# Side-chain replacements in a minibinder against Peptidase M23

The target is Peptidase M23.

Target sequence: MKRMISRTAMGLAVAALAVGGLATTAQAAPAAAANNGDPTLTDVYVWATDVNLRQQPTSESPRLAVRSQWWADAVCQTQGQTVRDPAVGTNNWWTAVQEFAGSDIAWVNNLYIRGGQKIAGVPDC

Starting binder: RRPSRRELYERIRRSDQRYKEYLIREIMRLAGGGAADPAFEAELRGLSMEELVRRLRELRARRAQ

The two are predicted to dock like this:
Amino acid sequence: MKRMISRTAMGLAVAALAVGGLATTAQAAPAAAANNGDPTLTDVYVWATDVNLRQQPTSESPRLAVRSQWWADAVCQTQGQTVRDPAVGTNNWWTAVQEFAGSDIAWVNNLYIRGGQKIAGVPDC
Amino acid sequence: RRPSRRELYERIRRSDQRYKEYLIREIMRLAGGGAADPAFEAELRGLSMEELVRRLRELRARRAQ
Repeated sequence: MKRMISRTAMGLAVAALAVGGLATTAQAAPAAAANNGDPTLTDVYVWATDVNLRQQPTSESPRLAVRSQWWADAVCQTQGQTVRDPAVGTNNWWTAVQEFAGSDIAWVNNLYIRGGQKIAGVPDC
Repeated sequence: RRPSRRELYERIRRSDQRYKEYLIREIMRLAGGGAADPAFEAELRGLSMEELVRRLRELRARRAQ
């Protein structure tokens, strides 16, 4: 059974929201060089500022990194804890991305990934 | 050198298992003082991930007060 984390989401989503208004909008220079990924994976764009990358699809799990305006290689997506961000929306889908340099997996709530609630082209875990 | 898609899915599965172990250990530490308690551990292993996360959150909230 895939993870179904449908719990509280506000703390970290609020932090990402707080700096989202300060964000440099589109990145003119690609971040792809720091994130040169597997060409067989779907590229997804983390559009917001100070987005938490989590160990699991829940804001209760440890934060592994923080990224802003960042292209990532998406492995799969699954339902997890619902993140509710008053300025952005609500989303219980999370995408597993390959974390740079360590071959680690990190999770990002789909609210902060360009696309719909569930990201087209990213397979289900 | 990039891992294959299969290797990435295996890492996700291992990370999930590692996180469940982390949750169990943290719950036992906060609720039971960290001592070995096989019966309590077995109880926790029978819970879903969602239930484990909820219990840990509640324990952390109580200790923060």

All structures and binding outcomes here are computer predictions, with none measured by experiment.

## Asparagine in place of Arg11

Binder Arg11, in the first helix, lies against target Ser103 and hydrogen-bonds to its backbone. Asparagine is expected to weaken the complex. The mutant cannot be placed reliably, and its shorter side chain may fall short of Ser103. The starting sequence remains the working design.

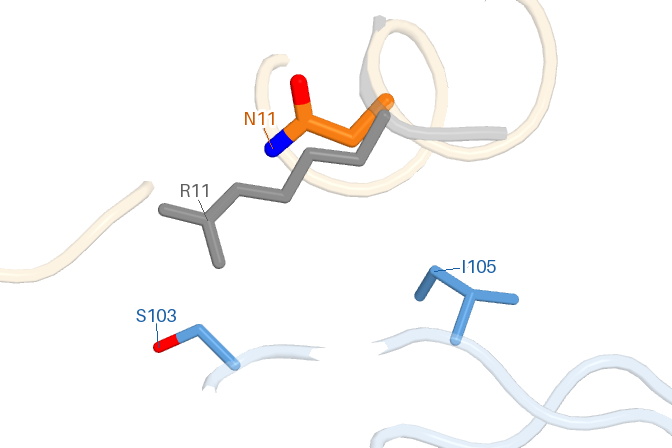
Asparagine in place of Arg11, overlaid on the earlier pose near Ser103 and Ile105, with the old side chain gray, the new one orange and target residues blue. The close-ups each come from a single predicted structure, whose polar contacts are dashed; the text follows the consensus of the predictions, so the two can differ.

## Phenylalanine in place of Leu8

Binder Leu8, in the same helix, rests on target Leu41, Val75 and Gln98. Set against the working design, the phenylalanine mutant is predicted to bind less well. Its position is uncertain, perhaps because a rigid ring fits poorly here. Leucine stays.

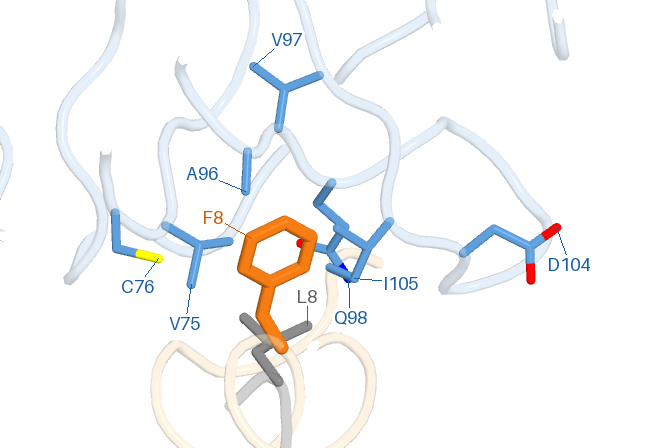
Phenylalanine in place of Leu8, overlaid on the earlier pose near target Val75, Gln98 and Ile105.

## Glutamine in place of Arg2

Arg2, in the binder's opening loop, leans on target Asp38. With glutamine, predicted affinity falls. No dependable arrangement emerges, and losing a positive charge beside an aspartate may be the cause. Arginine is retained.

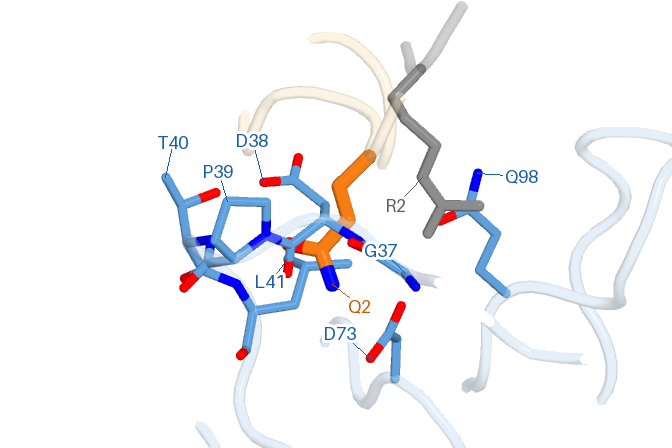
Glutamine in place of Arg2, overlaid on the earlier pose near target Gly37 and Asp38.

## Phenylalanine in place of Ile12

Ile12, in the binder's first helix, makes nonpolar contact with target Ile105. When phenylalanine is modeled there, the complex is destabilized. Its geometry is unresolved, but the ring may be too bulky for the site. The replacement is dropped.

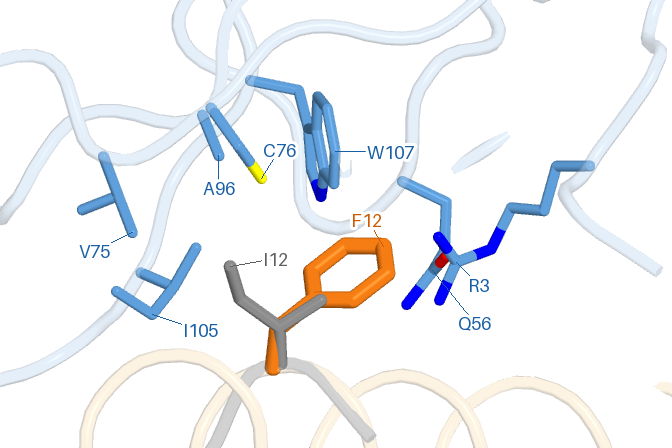
Phenylalanine in place of Ile12, overlaid on the earlier pose near target Val75, Ile105 and Trp107.

## Tyrosine in place of Arg60

Arg60, in the binder's third helix, only grazes target Glu60. Tyrosine here diminishes predicted binding and leaves the binder's placement in doubt. So faint a contact explains little, although attraction between the opposite charges may have helped. Arginine stays.

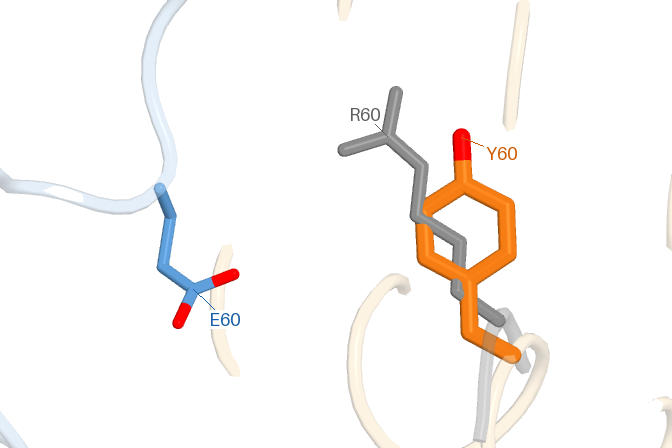
Tyrosine in place of binder Arg60, beside target Glu60.

## Phenylalanine in place of Tyr9

Tyr9, in the binder's first helix, covers target Val75 and Cys76. Phenylalanine amounts to a downgrade in predicted binding, with no trustworthy pose. Only a hydroxyl is removed, and since it had no evident partner on the target, the contacts do not explain the loss. The working design is unchanged.

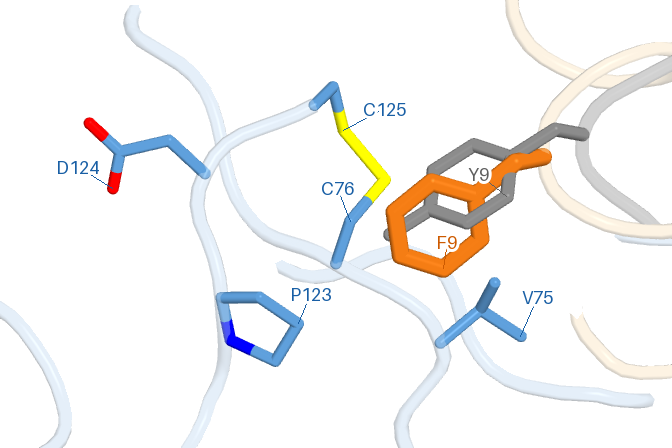
Phenylalanine in place of Tyr9, near target Val75, Cys76 and Cys125.

## Methionine in place of Arg5, isoleucine in place of Met49

Arg5, in the binder's first helix, hydrogen-bonds to the backbone of target Thr40, while Met49, in its third, has no lasting contact. The pair of replacements is expected to weaken the complex. The mutant finds no clear position. Methionine cannot supply arginine's hydrogen bond, but either change could be responsible, and neither is kept.

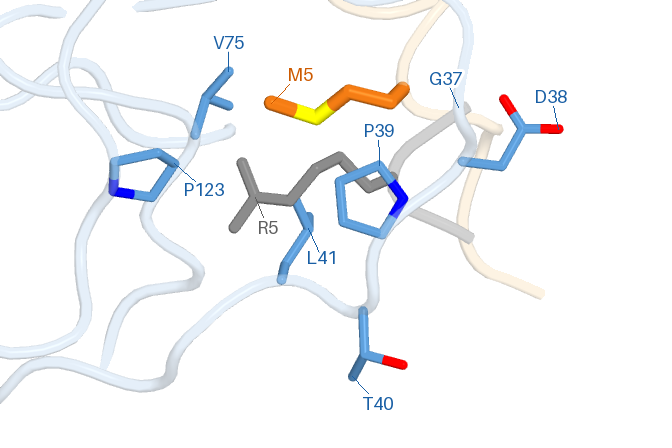
Methionine in place of Arg5, near target Thr40, Leu41 and Val75.

## Threonine in place of Ser4, alanine in place of Lys20

Neither Ser4, in the binder's opening loop, nor Lys20, in its first helix, touches the target consistently. Compared with the working design, this mutant's computed binding is inferior and its placement unreliable. The contacts offer no explanation, and both replacements are set aside.

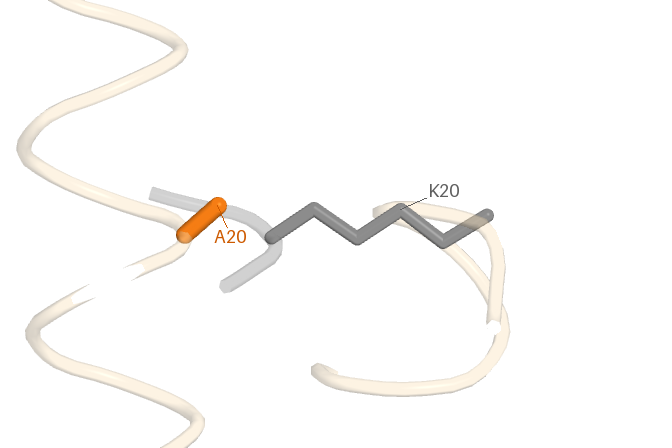
Alanine in place of Lys20, with no target residue close enough to show.

## Lysine in place of Ile12

This mutant puts lysine where binder Ile12 meets target Ile105. Predicted affinity falls, and no convincing pose is found. Together with the phenylalanine result, this suggests a site that prefers a compact, uncharged side chain. Isoleucine remains.

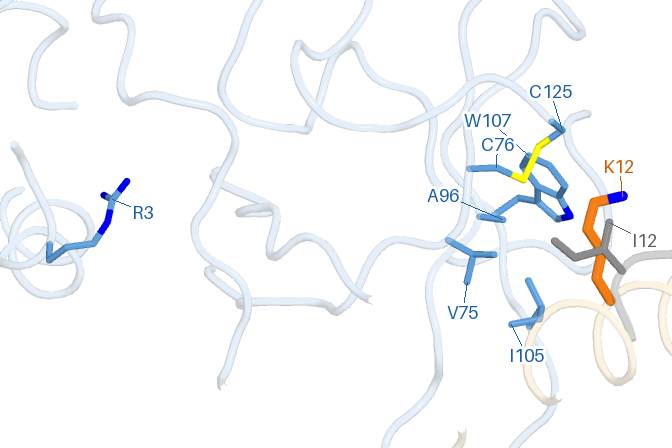
Lysine in place of Ile12, near target Val75, Ile105 and Trp107.

## Methionine in place of Arg5

Binder Arg5, the hydrogen-bond donor to the backbone of target Thr40, is now replaced alone. With methionine, the modeled complex is destabilized and its arrangement unclear. This change therefore suffices for a loss without any at Met49, probably because methionine offers length but no donor group. Arginine stays.

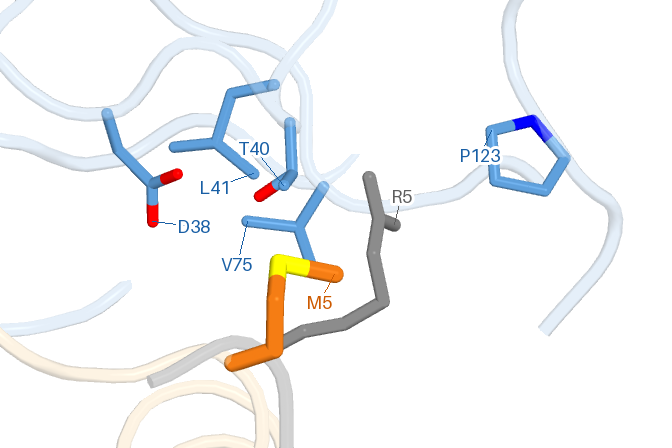
Methionine in place of Arg5, near target Asp38, Thr40 and Leu41.

## Tyrosine in place of Arg5, phenylalanine in place of Leu8

Here rings replace binder Arg5, bonded to target Thr40, and binder Leu8, seated on target Leu41, Val75 and Gln98. Predicted binding is diminished, and the model cannot settle on a pose. Phenylalanine was already unfavorable alone, so tyrosine's share is unknown. Neither is adopted.

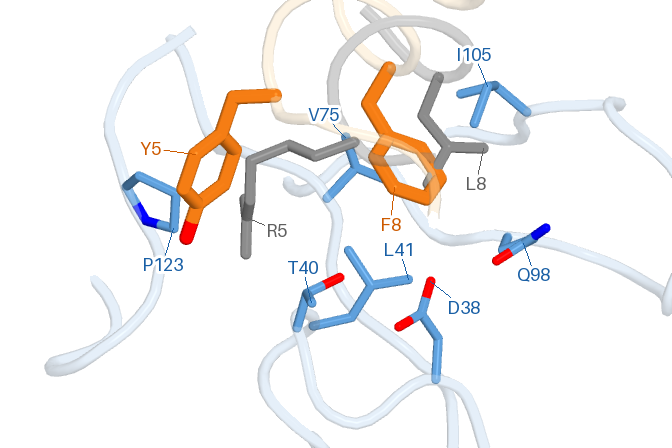
Tyrosine in place of Arg5 and phenylalanine in place of Leu8, near target Thr40, Leu41, Val75 and Gln98.

## Glycine in place of Pro3

Pro3, in the binder's opening loop, brushes target Asp38 and Gln98. Glycine counts as a step down in predicted binding. The pose is uncertain, and added flexibility may unsettle a loop that proline had stiffened. Proline is retained.

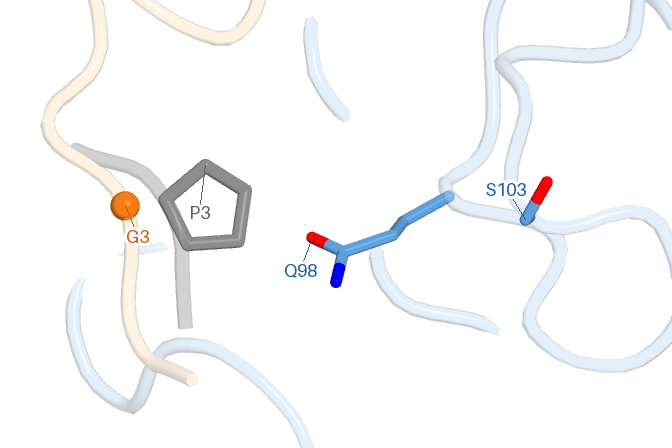
Glycine in place of Pro3, near target Gln98 and Ser103.

## Serine in place of Arg5, threonine in place of Tyr9

Binder Arg5 reaches the backbone of target Thr40, and binder Tyr9 lies over target Val75 and Cys76. The two replacements are expected to weaken the complex. No reliable placement results. Small polar residues may sacrifice both reach and nonpolar contact, though their effects cannot be separated. Both are discarded.

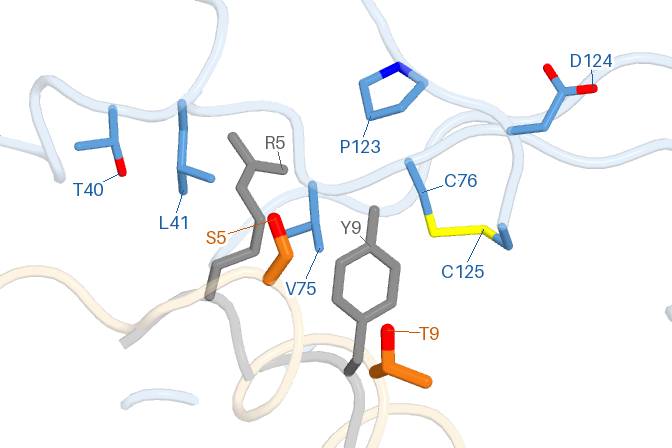
Serine in place of Arg5 and threonine in place of Tyr9, overlaid on the earlier pose near target Thr40, Val75 and Cys76.

## Glutamine in place of Arg5, arginine in place of Glu50

Binder Arg5 bonds to target Thr40, while Glu50, in the binder's third helix, makes glancing contact with target Arg7. Against the working design, the mutant is predicted to bind less well, in no well-defined position. Glutamine's shorter reach or the charge reversal could be responsible. The starting sequence still stands.

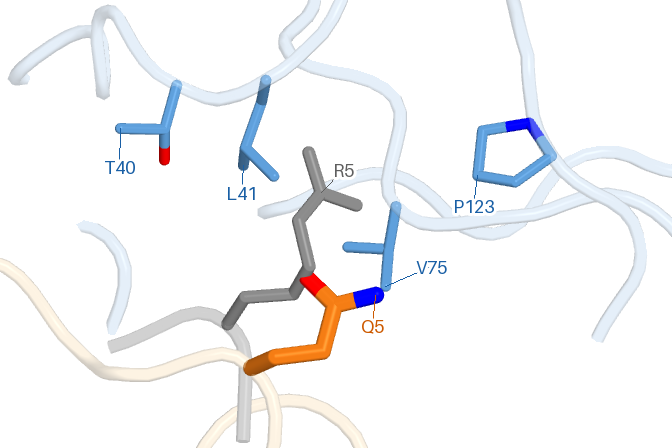
Glutamine in place of Arg5, near target Thr40, Leu41 and Val75.

## Isoleucine in place of Tyr9

This mutant puts isoleucine where binder Tyr9 covers target Val75 and Cys76. Predicted affinity rises sharply.

The binder shifts, and Ile9 settles against target Cys76 and Cys125. Binder Arg5 gains contact with target Leu41 and hydrogen bonds to Thr42 and the Ala74 backbone. Farther along, binder Ser15 loses a backbone hydrogen bond to target Gln56, and binder Tyr19 leaves target Ser61. A compact, branched hydrocarbon probably lets the helix seat better than the ring of tyrosine or phenylalanine does. Threonine is also branched, but is polar and was tried only alongside another replacement. This mutant becomes the working design.

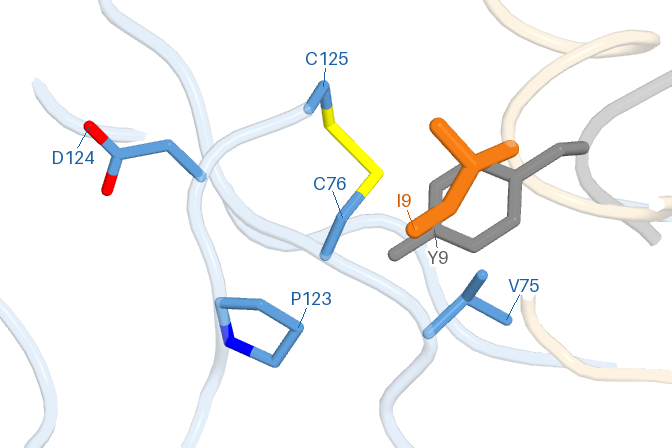
Isoleucine in place of Tyr9, near target Val75, Cys76 and Cys125.

## Aspartate in place of Glu50

In the shifted pose, binder Glu50 lies against target Gln81 and Thr82, hydrogen-bonding to the latter's side chain and backbone. When aspartate is modeled, the complex is stabilized.

Asp50 keeps the same contacts. Elsewhere, binder Ile12 reaches target Cys125, binder Tyr19 hydrogen-bonds to target Thr58, and binder Met49 meets target Gly80. The shorter acid may hold Thr82 with less freedom of movement and draw neighboring surfaces together. It joins Ile9 in the working design.

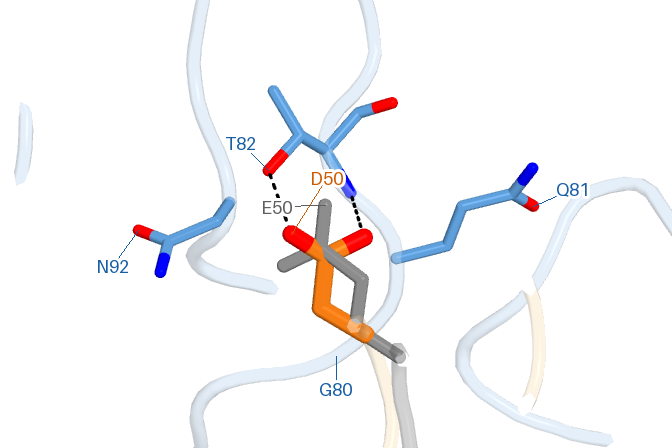
Aspartate in place of Glu50, near target Gly80, Gln81 and Thr82.

## Lysine in place of Leu8, leucine in place of Tyr19

Binder Leu8 now rests on target Val75. Tyr19, farther along the same helix, lies on target Gln56 and Thr58 and hydrogen-bonds to Thr58. Together, the replacements greatly diminish predicted binding.

Lys8 still touches Val75 and adds a salt bridge to target Asp38 and a hydrogen bond to Gln98. Leu19 contacts target Pro57, Thr58 and Gly80 but cannot make tyrosine's hydrogen bond. Binder Arg13 and Tyr22 gain contacts, whereas binder Ser15 loses its hydrogen bond to Gln56, Arg5 its packing on Val75, and Met49 its contact with Thr58. The new polar links apparently fail to offset these losses and the cost of a charge beside valine. Neither replacement can be blamed alone, and neither is kept.

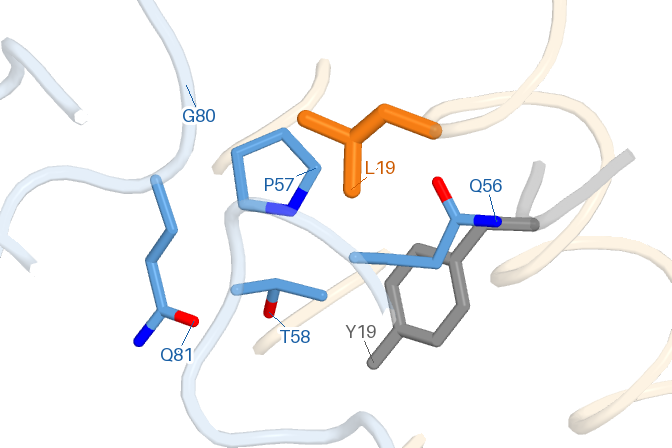
Leucine in place of Tyr19, with the old binder overlaid on the new pose, near target Gln56, Pro57, Thr58 and Gly80.

## Isoleucine in place of Arg5

Binder Arg5 now hydrogen-bonds to target Thr42 and the backbones of Thr40, Ala74 and Val75, while lying against Leu41, Val75 and Pro123. Isoleucine represents a severe downgrade in predicted binding.

Ile5 merely rests on Thr40 and Leu41, and binder Arg2 loses contact with target Asp38. The site seems to need arginine's long chain and branched array of hydrogen-bond donors, which no substitute tried here provides. Arginine stays.

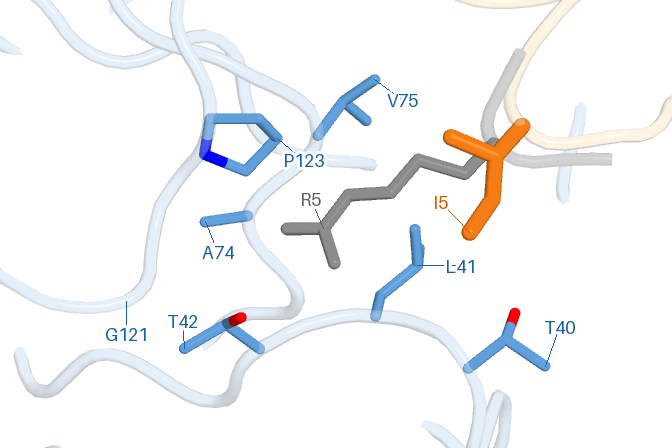
Isoleucine in place of Arg5, near target Thr40, Leu41, Thr42 and Ala74.

## Glutamine in place of Arg13, methionine in place of Asp16

In the binder's first helix, Arg13 hydrogen-bonds to the backbone of target Cys125, and Asp16 only skims target Gln56, Pro57, Thr78 and Trp107. The two replacements are expected to strengthen the complex.

Gln13 preserves the hydrogen bond, while Met16 nestles against Pro57, Trp107 and Cys125. Binder Ser15 regains its backbone bond to Gln56, although binder Ile12 loses contact with Cys125. Methionine plausibly suits this nonpolar patch better than a carboxylate, but no mutant separates its contribution from glutamine's. Both are carried forward.

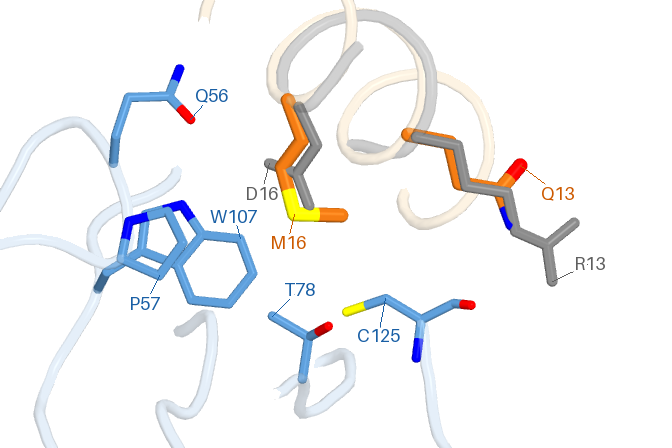
Glutamine in place of Arg13 and methionine in place of Asp16, near target Pro57, Trp107 and Cys125.

## What the target asks of a binder

The best design carries Ile9, Gln13, Met16 and Asp50. It is predicted to bind far better than the starting sequence, with a confidently modeled interface.

Final binder: RRPSRRELIERIQRSMQRYKEYLIREIMRLAGGGAADPAFEAELRGLSMDELVRRLRELRARRAQ

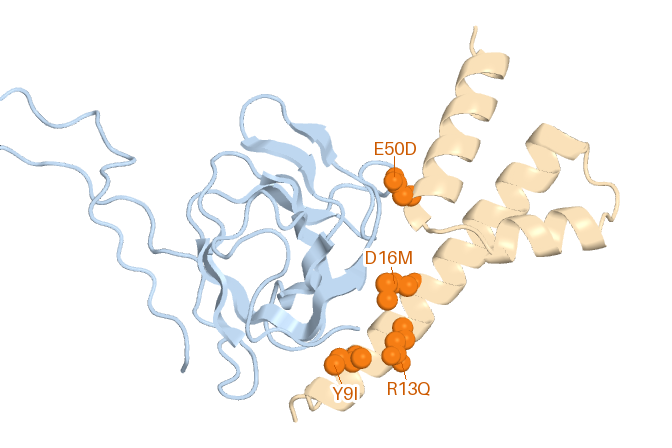
The final complex, with the target pale blue, the binder pale orange and side chains that differ from the start as orange spheres.

The predictions favor an aliphatic face on the binder's first helix. Leu8 covers target Leu41 and Val75, Ile9 meets Cys76 and Cys125, and Ile12 lies on Val75, Cys76, Ile105 and Trp107. Met16, introduced together with Gln13, extends this face to target Pro57.

Around that face, they favor polar groups able to reach the target's backbone and hydroxyls. Binder Arg5 is the clearest case, bonding to target Thr40, Thr42, Ala74 and Val75. Binder Arg2 bonds to target Asn36 and Gly37, Gln13 to Cys125, Ser15 to Gln56, and Tyr19 to Thr58. On the third helix, a short acid at position 50 suits target Thr82. Binder Met49 and Val53, the latter never varied, lie against target Thr58, and binder Arg57, also untested, forms a salt bridge with target Glu60.

The predictions argue against aromatic rings at binder positions 8, 9 and 12, lysine at 12, and replacing Arg5. Replacing Arg2, Pro3, Arg11 or Arg60 is also disfavored, though these were tested only in the starting design. New contacts deserve to be judged across the whole interface, since a mutant can gain a salt bridge and still lose much of its predicted affinity.